A nanobody against a FluMu domain protein from Rhizobium

A helical glutamate stands out at this site on the Mu-like prophage FluMu N-terminal domain-containing protein of Rhizobium. Three residues of the starting nanobody meet it, beside a largely nonpolar patch of strand and helix. The structures and effects described here come from computation and remain plausible predictions, untested by measurement.

Target: MAKAPTSSTEKTRRVPKIVVSAPGGPRRRAGYGFGPAETSFTEEQLGEAGETLIEAWRADPLLKVDVRIDEESEQETGNNDSQ

Starting nanobody: QVQLQESGGGLVQPGGSLRLSCAASGFISLFYYTSWVRQAPEKGLEWVSTIDGLSDTTYYKDSVKGRFTVSRDNAKNTLYLQMNSLKPEDAAQYYCARSPEPTLSDDDDYYDLRGQGTQVTVSS

This is the structural model for those sequences.
Amino acid sequence: MAKAPTSSTEKTRRVPKIVVSAPGGPRRRAGYGFGPAETSFTEEQLGEAGETLIEAWRADPLLKVDVRIDEESEQETGNNDSQ
Amino acid sequence: QVQLQESGGGLVQPGGSLRLSCAASGFISLFYYTSWVRQAPEKGLEWVSTIDGLSDTTYYKDSVKGRFTVSRDNAKNTLYLQMNSLKPEDAAQYYCARSPEPTLSDDDDYYDLRGQGTQVTVSS
């Protein structure tokens, strides 16, 4: 009731992702390297360490941390998680 | 287990104060918006307050502005609602609820997770 269904198979889901960038150039923090382009992480990718990692990144004044919402269709799985 | 668990409700007099807690487990609250919603007897669900998990930006229903304060302790993955100057109209079952995007809504469909709630009773 909050939102009208989509035009195809009714459902999209909203997936939050943490994005991190280093606008001033390459920067490593907490075992990850960043550059001016955003690197995105899902909750699943970060796992149990996620809160600790995000807090370490937020504490670094040379990193920019933000959240973005992606919409993912549930009618088509199309995922390529088998790599 | 993904869950939210509220605590801190009780009986207070009008003008009194309570602090509610909402412990999150099984998910990273920094990814989400977390809200306090409430339901009084014979009433529908009512949005009260929201905090943005990453930025700590807060939003309040007009009738509680200046009286209620939402905050979060990231180390404990716990949300708080400090309620001051309580009125009889504030008596309700209080729930914390999660959403991936900002929702300032009485519509339960915007929330993808809720706890069991904690009761706040205001009587003289």
């Amino acid at each position: 009731m909050a939102k009208a269904p989509t035009s195809s198979t009714e459902k999209t889901r909203r997936v939050p992702k943490i994005v991190v960038s280093a606008p001033g150039g390459p920067r490593r923090r907490a075992g990850y390297g960043f550059g001016p382009a955003e690197t995105s992480f899902t909750e699943e990718q970060l796992g149990e360490a996620g809160e600790t990692l995000i807090e370490a990144w937020r504490a670094d004044p040379l990193l920019k941390v933000d959240v973005r919402i992606d919409e993912e269709s549930e009618q088509e799985t199309g995922n390529n998680d088998s790599q | 287990q993904v869950q939210l668990q509220e605590s801190g409700g009780g009986l207070v007099q009008p003008g009194g104060s309570l602090r509610l807690s909402c412990a999150a487990s099984g998910f990273i609250s920094l990814f989400y918006y977390t809200s306090w919603v409430r339901q009084a007897p014979e009433k529908g669900l009512e949005w009260v307050s929201t905090i943005d998990g990453l930025s700590d930006t807060t939003y309040y229903k007009d009738s509680v502005k200046g009286r209620f304060t939402v905050s979060r302790d990231n180390a404990k993955n716990t949300l708080y609602l400090q309620m001051n100057s309580l009125k009889p109209e504030d008596a309700a079952q209080y729930y914390c609820a999660r959403s991936p995007e900002p929702t300032l809504s009485d519509d339960d469909d915007y929330y993808d997770l809720r706890g069991q709630g904690t009761q706040v009773t205001v009587s003289s």

Numbering runs sequentially along each chain, without an antibody scheme, and all mutations are in the binder. Its CDR1 loop surrounds that glutamate, the target's Glu43, while CDR2 reaches target Arg58 and Val67, and CDR3 meets target Arg14 and Pro16.

The first candidate changes phenylalanine 31 to lysine and aspartate 107 to tryptophan. Phe31 nestles among target residues including Pro16, Ile18, Leu46 and Ile54, whereas Asp107 in CDR3 has no lasting contact. Predicted affinity is much lower, and no reliable binding mode emerges. A charge probably suits this oily patch poorly, though either mutation could contribute.

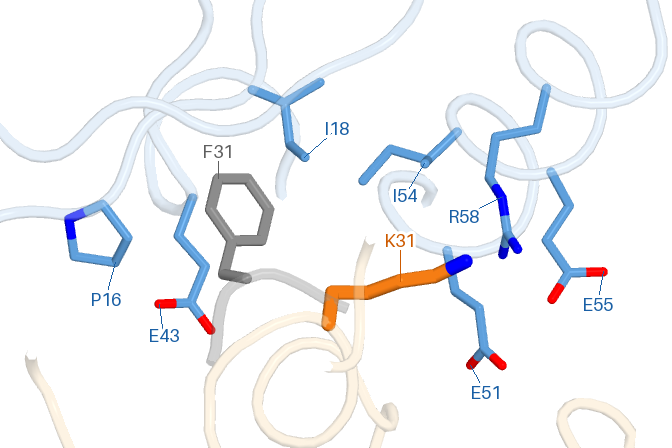
Phenylalanine 31 to lysine, overlaid on the earlier pose near target Pro16, Ile18 and Ile54, with the old side chain gray, the new orange and target residues blue. Here and below, any dashes link polar atoms that lie close in one sampled model; only those that persist from model to model count as bonds in the text.

Next come isoleucine 28 to glycine and aspartate 56 to glycine. Ile28 rests on the target's Glu43, Gly50 and Glu51, with a backbone hydrogen bond to Glu43, while Asp56 in CDR2 grazes target Arg58. The pair is predicted to impair binding severely. The nanobody cannot be placed with confidence, perhaps because glycines remove packing and loosen the loops.

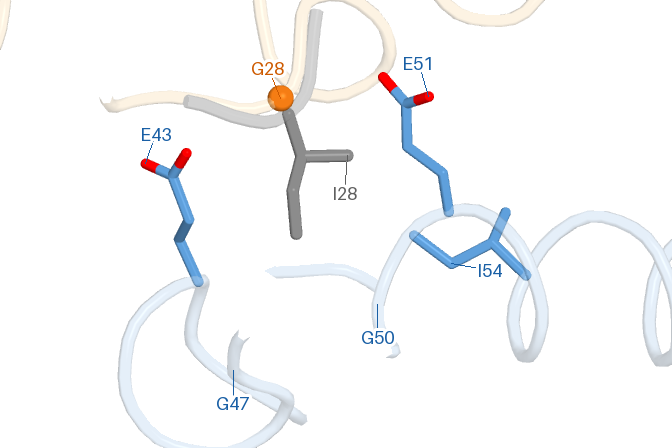
Isoleucine 28 to glycine, near target Glu43, Gly50 and Glu51.

Tyrosine 32 to valine replaces a ring that lies against the target's Pro16 and hydrogen bonds to Glu43. This candidate greatly underperforms in silico and has no dependable pose. Valine likely fails because it has neither the reach nor the hydroxyl.

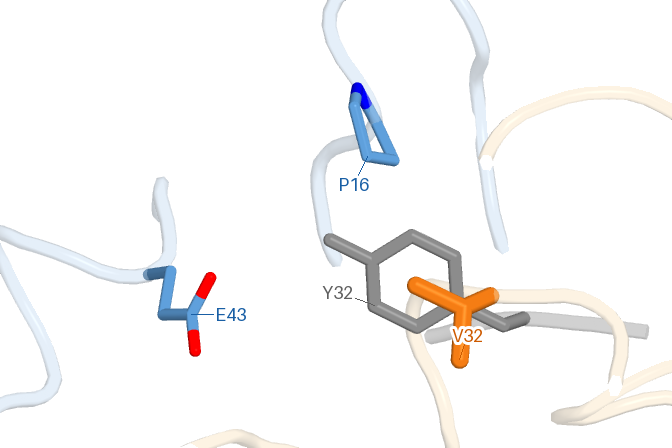
Tyrosine 32 to valine, beside target Pro16 and Glu43.

Another candidate changes tyrosine 32 to aspartate, replacing the same ring, and phenylalanine 27 to asparagine, where the old residue brushes target Glu43. It is expected to be a far weaker binder, and its placement is uncertain. Repulsion between the aspartate and Glu43 may compound the loss of two aromatic rings.

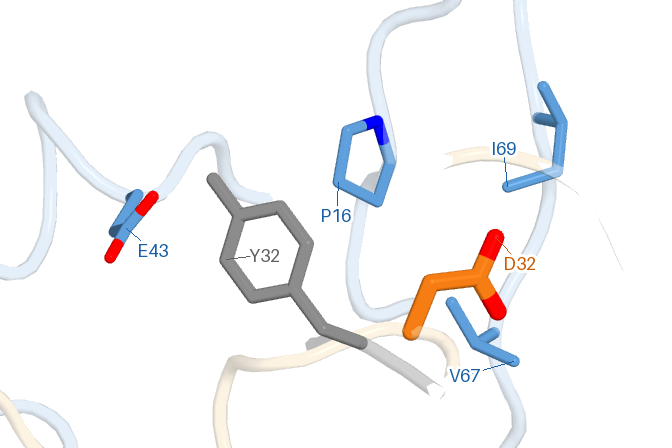
Tyrosine 32 to aspartate, overlaid on the earlier pose near target Pro16 and Glu43.

Leucine 30 to serine alters a CDR1 residue that leans on the target's helical Glu51 and Ile54. The mutation is predicted to improve binding and is carried forward. Ser30 still touches Ile54 and hydrogen bonds to Glu51 through both backbone and side chain. That glutamate also gains a backbone hydrogen bond from binder Ser29 and a salt bridge with framework Arg72. A small hydroxyl side chain seems to let the loop gather around the carboxylate.

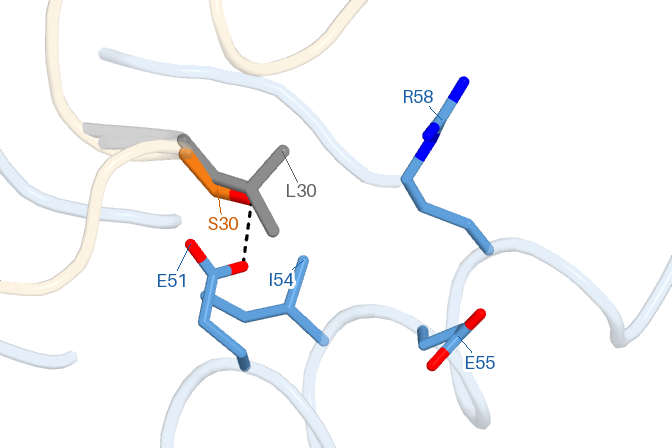
Leucine 30 to serine, beside target Glu51 and Ile54.

On this background, isoleucine 28 to phenylalanine enlarges the residue lying over target Glu43, Gly50 and Glu51. Predicted affinity is far lower, with no convincing complex. The ring may be too bulky to sit so close to the helix.

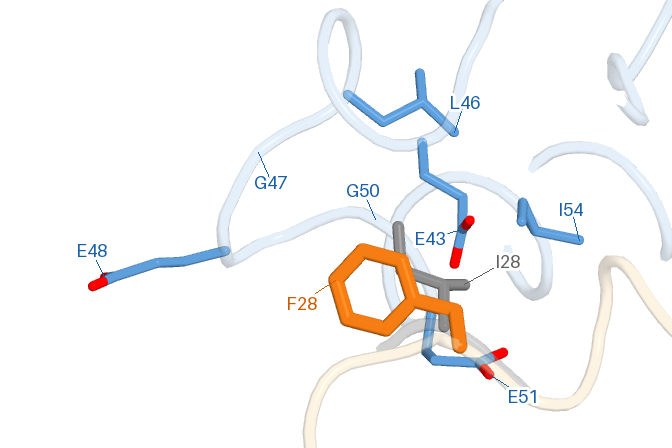
Isoleucine 28 to phenylalanine, near target Glu43, Gly47 and Gly50.

Isoleucine 28 to threonine and phenylalanine 31 to leucine together alter that helix contact and the ring in the nonpolar patch. The candidate underperforms the best design so far in silico. Thr28 loses target Gly50, Leu31 loses target Thr42, Leu46 and Ile54, and binder Leu54 parts from target Ile18. Thinner packing is the likely cause, though it cannot be assigned to one mutation.

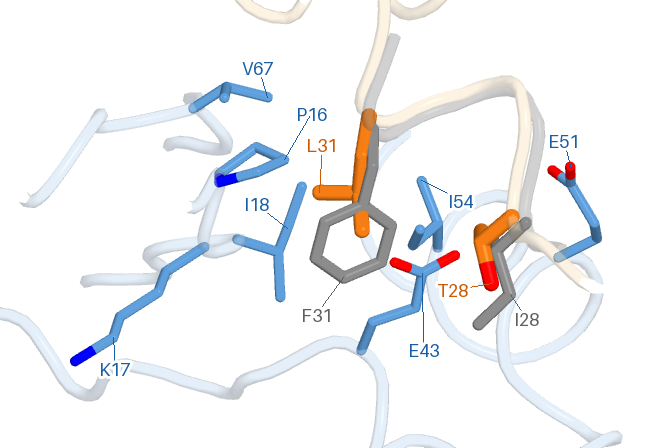
Isoleucine 28 to threonine and phenylalanine 31 to leucine, near target Pro16, Ile18, Glu43 and Glu51.

Isoleucine 28 to alanine and tyrosine 32 to arginine replace two partners of the target's Glu43. A much weaker binder is expected, and no trustworthy pose results. Any attraction between arginine and glutamate apparently fails to repay the lost packing.

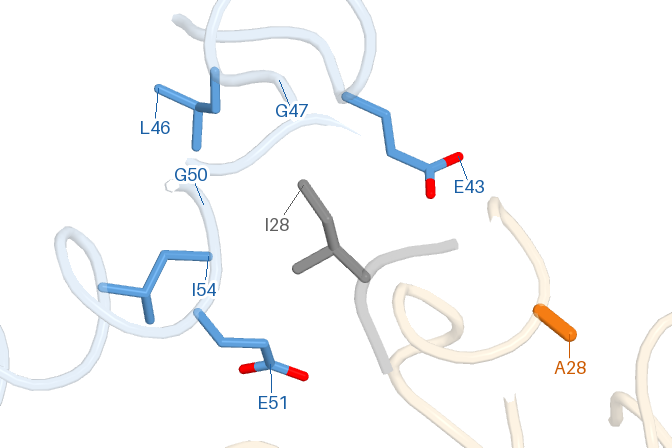
Isoleucine 28 to alanine, overlaid on the earlier pose near target Glu43, Gly50 and Glu51.

Threonine 34 to leucine affects a CDR1 position without steady target contact. Predicted affinity is essentially unchanged, and the candidate is set aside. Leu34 also stays off the target, and new hydrogen bonds from binder Ser29 and Asn74 to target Glu51 and Glu55, respectively, bring no evident benefit.

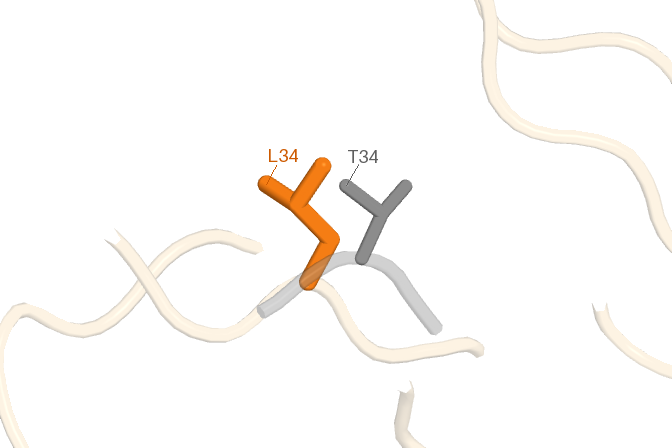
Threonine 34 to leucine, with no target residue close enough to draw.

The next candidate combines threonine 34 to leucine with proline 100 to valine in CDR3. Of the old residues, only Pro100 touches the target, at Pro16. The pair outperforms the best design so far in silico, and both mutations are kept. Val100 holds Pro16 and adds target Ile69, although binder Arg72 loses its salt bridge. Since Leu34 alone is neutral, the gain probably comes from valine's wider nonpolar contact with the strands.

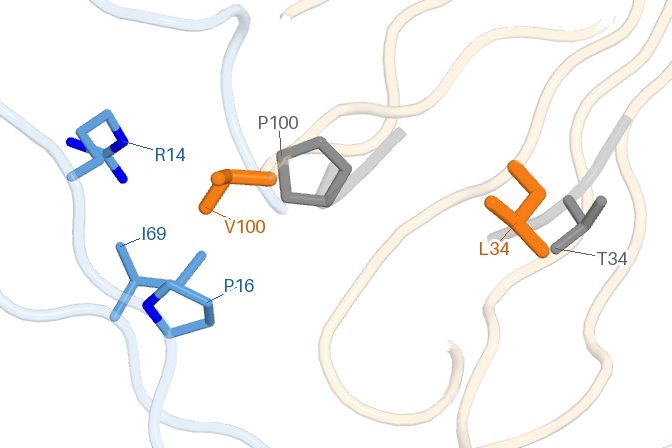
Proline 100 to valine and threonine 34 to leucine, with target Arg14, Pro16 and Ile69.

Isoleucine 28 to lysine and serine 30 to asparagine change two residues that meet the target's Glu51. They are predicted to impair binding sharply. Lys28 trades packing on target Glu43 and Gly50 for Glu48, Asn30 retains only target Ile54, and the hydrogen bonds from binder positions 29 and 30 to Glu51 vanish. Losing that network plausibly outweighs a positive charge near the acidic helix.

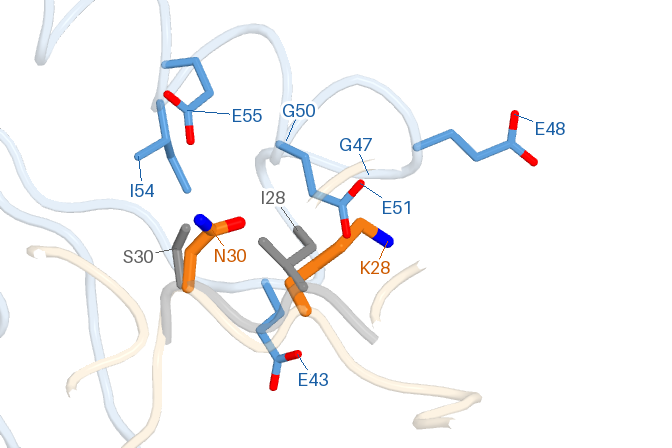
Isoleucine 28 to lysine and serine 30 to asparagine, near target Glu48, Glu51 and Ile54.

Serine 30 to tyrosine is then paired with leucine 54 to lysine. Ser30 bonds to target Glu51, and Leu54 in CDR2 sits among target Ile18, Arg58, Val65, Asp66 and Val67. Predicted affinity is much lower. Tyr30 touches target Ile54 and Arg58 but abandons Glu51, while Lys54 forms a salt bridge with Asp66 and loses Ile18 and Val65. The ion pair appears a poor exchange for hydrogen bonds and nonpolar burial.

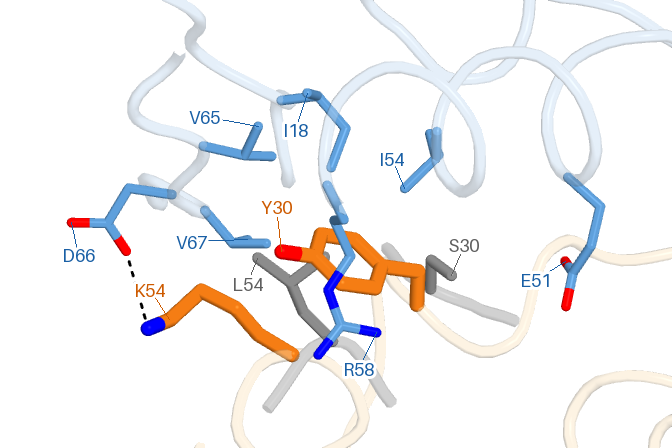
Serine 30 to tyrosine and leucine 54 to lysine, near target Ile18, Glu51, Arg58 and Asp66.

Phenylalanine 27 to aspartate and tyrosine 110 to glutamine alter the periphery, where Phe27 skims target Glu43 and Tyr110 in CDR3 touches target Ala4. The candidate underperforms badly in silico, without a settled pose. An acid near Glu43 could be repelled, or Phe27 may support its loop, but neither mutation is tested alone.

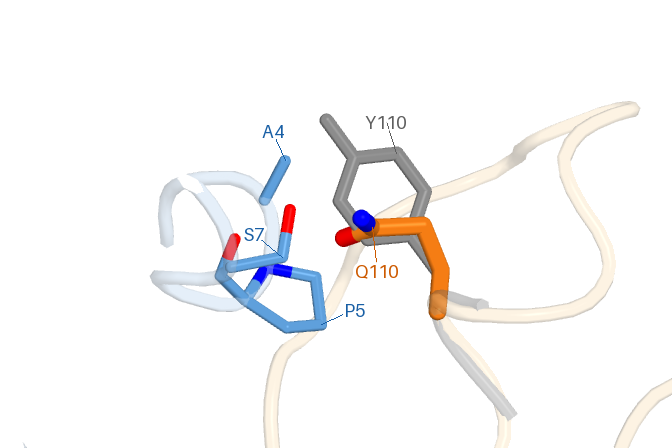
Tyrosine 110 to glutamine, overlaid on the earlier pose near target Ala4, Pro5 and Ser7.

Proline 102 to leucine and tyrosine 110 to methionine both fall in CDR3, where Pro102 has no stable target partner and Tyr110 meets Ala4. This candidate is expected to be a stronger binder and becomes the best design so far. Neither new residue touches the target consistently, so the contacts leave the gain unexplained.

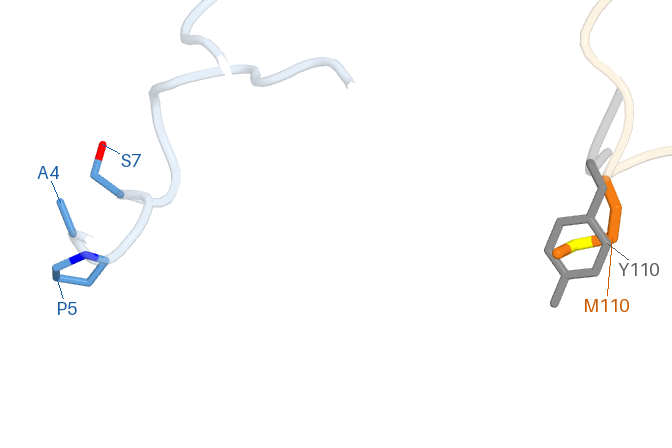
Tyrosine 110 to methionine, near target Ala4, Pro5 and Ser7.

Valine 100 to tryptophan replaces the side chain spanning target Pro16 and Ile69. It is predicted to impair binding greatly. Trp100 keeps Ile69 and reaches target Arg14 but leaves Pro16, suggesting that the indole is too large for valine's niche.

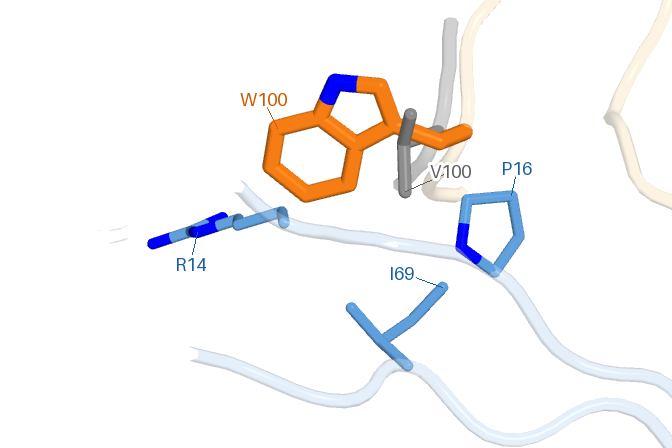
Valine 100 to tryptophan, beside target Arg14, Pro16 and Ile69.

Leucine 54 to lysine and glutamate 101 to serine alter the CDR2 contact around target Val65 and a CDR3 salt bridge to target Arg14. Predicted affinity is far lower. Lys54 pairs with target Asp66 but loses Ile18, Val65 and Val67, and Ser101 offers Arg14 only a hydrogen bond. Both losses may matter, and added CDR1 contacts do not offset them.

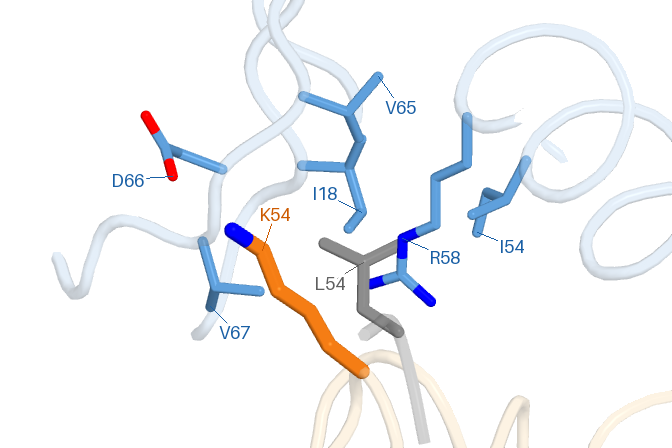
Leucine 54 to lysine, among target Ile18, Arg58, Val65, Asp66 and Val67.

Isoleucine 28 to leucine reshapes the side chain on target Glu43, Gly50 and Glu51. The candidate performs about equally in silico, so isoleucine stays. Leu28 makes the same contacts, suggesting that size and nonpolar character matter more here than branching.

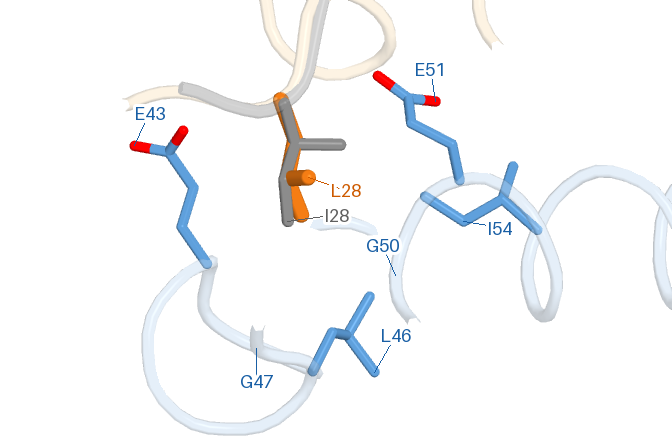
Isoleucine 28 to leucine, beside target Glu43, Gly50 and Glu51.

Isoleucine 28 to lysine, now alone, puts a charge on the same helix contact. A weaker binder is expected. Lys28 touches target Gly47, Gly50 and Glu51 and hydrogen bonds to the backbones of Glu43 and Gly47, which may not repay the cost of drawing its amine out of water. The milder loss hints that Asn30 contributes to the earlier pair's decline, although the backgrounds differ.

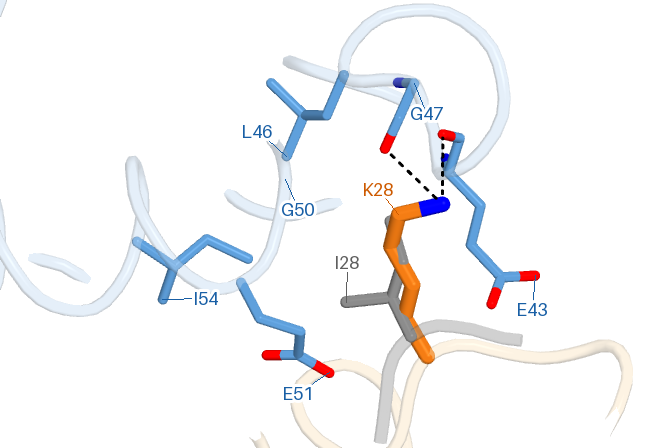
Isoleucine 28 to lysine, beside target Glu43, Gly47, Gly50 and Glu51.

Valine 100 to isoleucine and glutamate 101 to glutamine modify the packing on target Pro16 and Ile69 and the salt bridge to Arg14. Predicted affinity is lower. Ile100 keeps both partners and adds Arg14, while Gln101 reduces the ion pair to a hydrogen bond. The missing charge is a likely cause, though crowding by isoleucine is also possible.

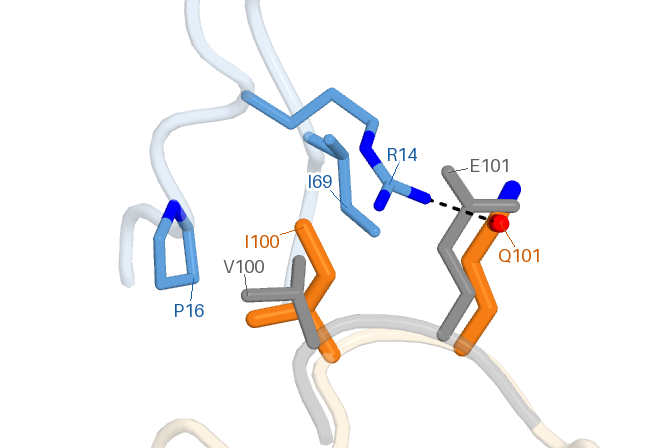
Valine 100 to isoleucine and glutamate 101 to glutamine, near target Arg14, Pro16 and Ile69.

The best design overall carries Ser30, Leu34, Val100, Leu102 and Met110. It far outperforms the start in silico, and its interface is modelled with confidence.

Final nanobody: QVQLQESGGGLVQPGGSLRLSCAASGFISSFYYLSWVRQAPEKGLEWVSTIDGLSDTTYYKDSVKGRFTVSRDNAKNTLYLQMNSLKPEDAAQYYCARSVELTLSDDDDMYDLRGQGTQVTVSS

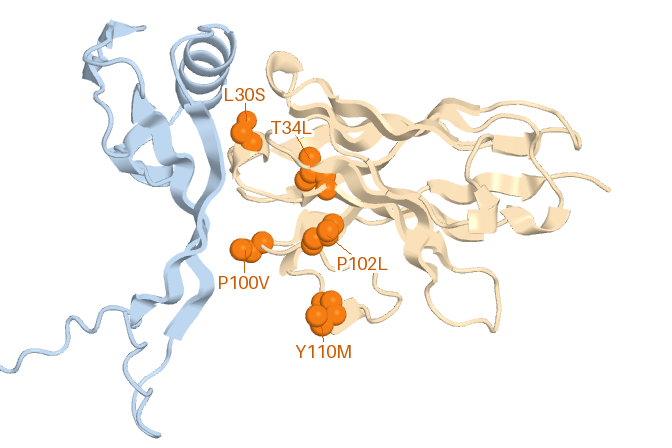
The final complex, with the target pale blue, the binder pale orange and side chains that differ from the start as orange spheres.

The predictions favor a binder whose CDR1 fits both the acidic helical face and the nonpolar patch beside it. That means isoleucine or leucine at 28 over target Gly50, a small hydrogen bond donor at 30 for target Glu51, phenylalanine at 31 against target Ile18 and Leu46, and tyrosine at 32 between target Pro16 and Glu43. In the other loops they favor leucine at 54 on the strand residues, a compact valine at 100 for target Pro16 and Ile69, and an acid at 101 facing target Arg14. The preferences at 31, 54 and 101 rest on paired mutations and are less certain. The predictions disfavor large rings at 28 and 100, removal of the tyrosine at 32, and lysine in place of nonpolar packing, even where it gains a salt bridge or hydrogen bond.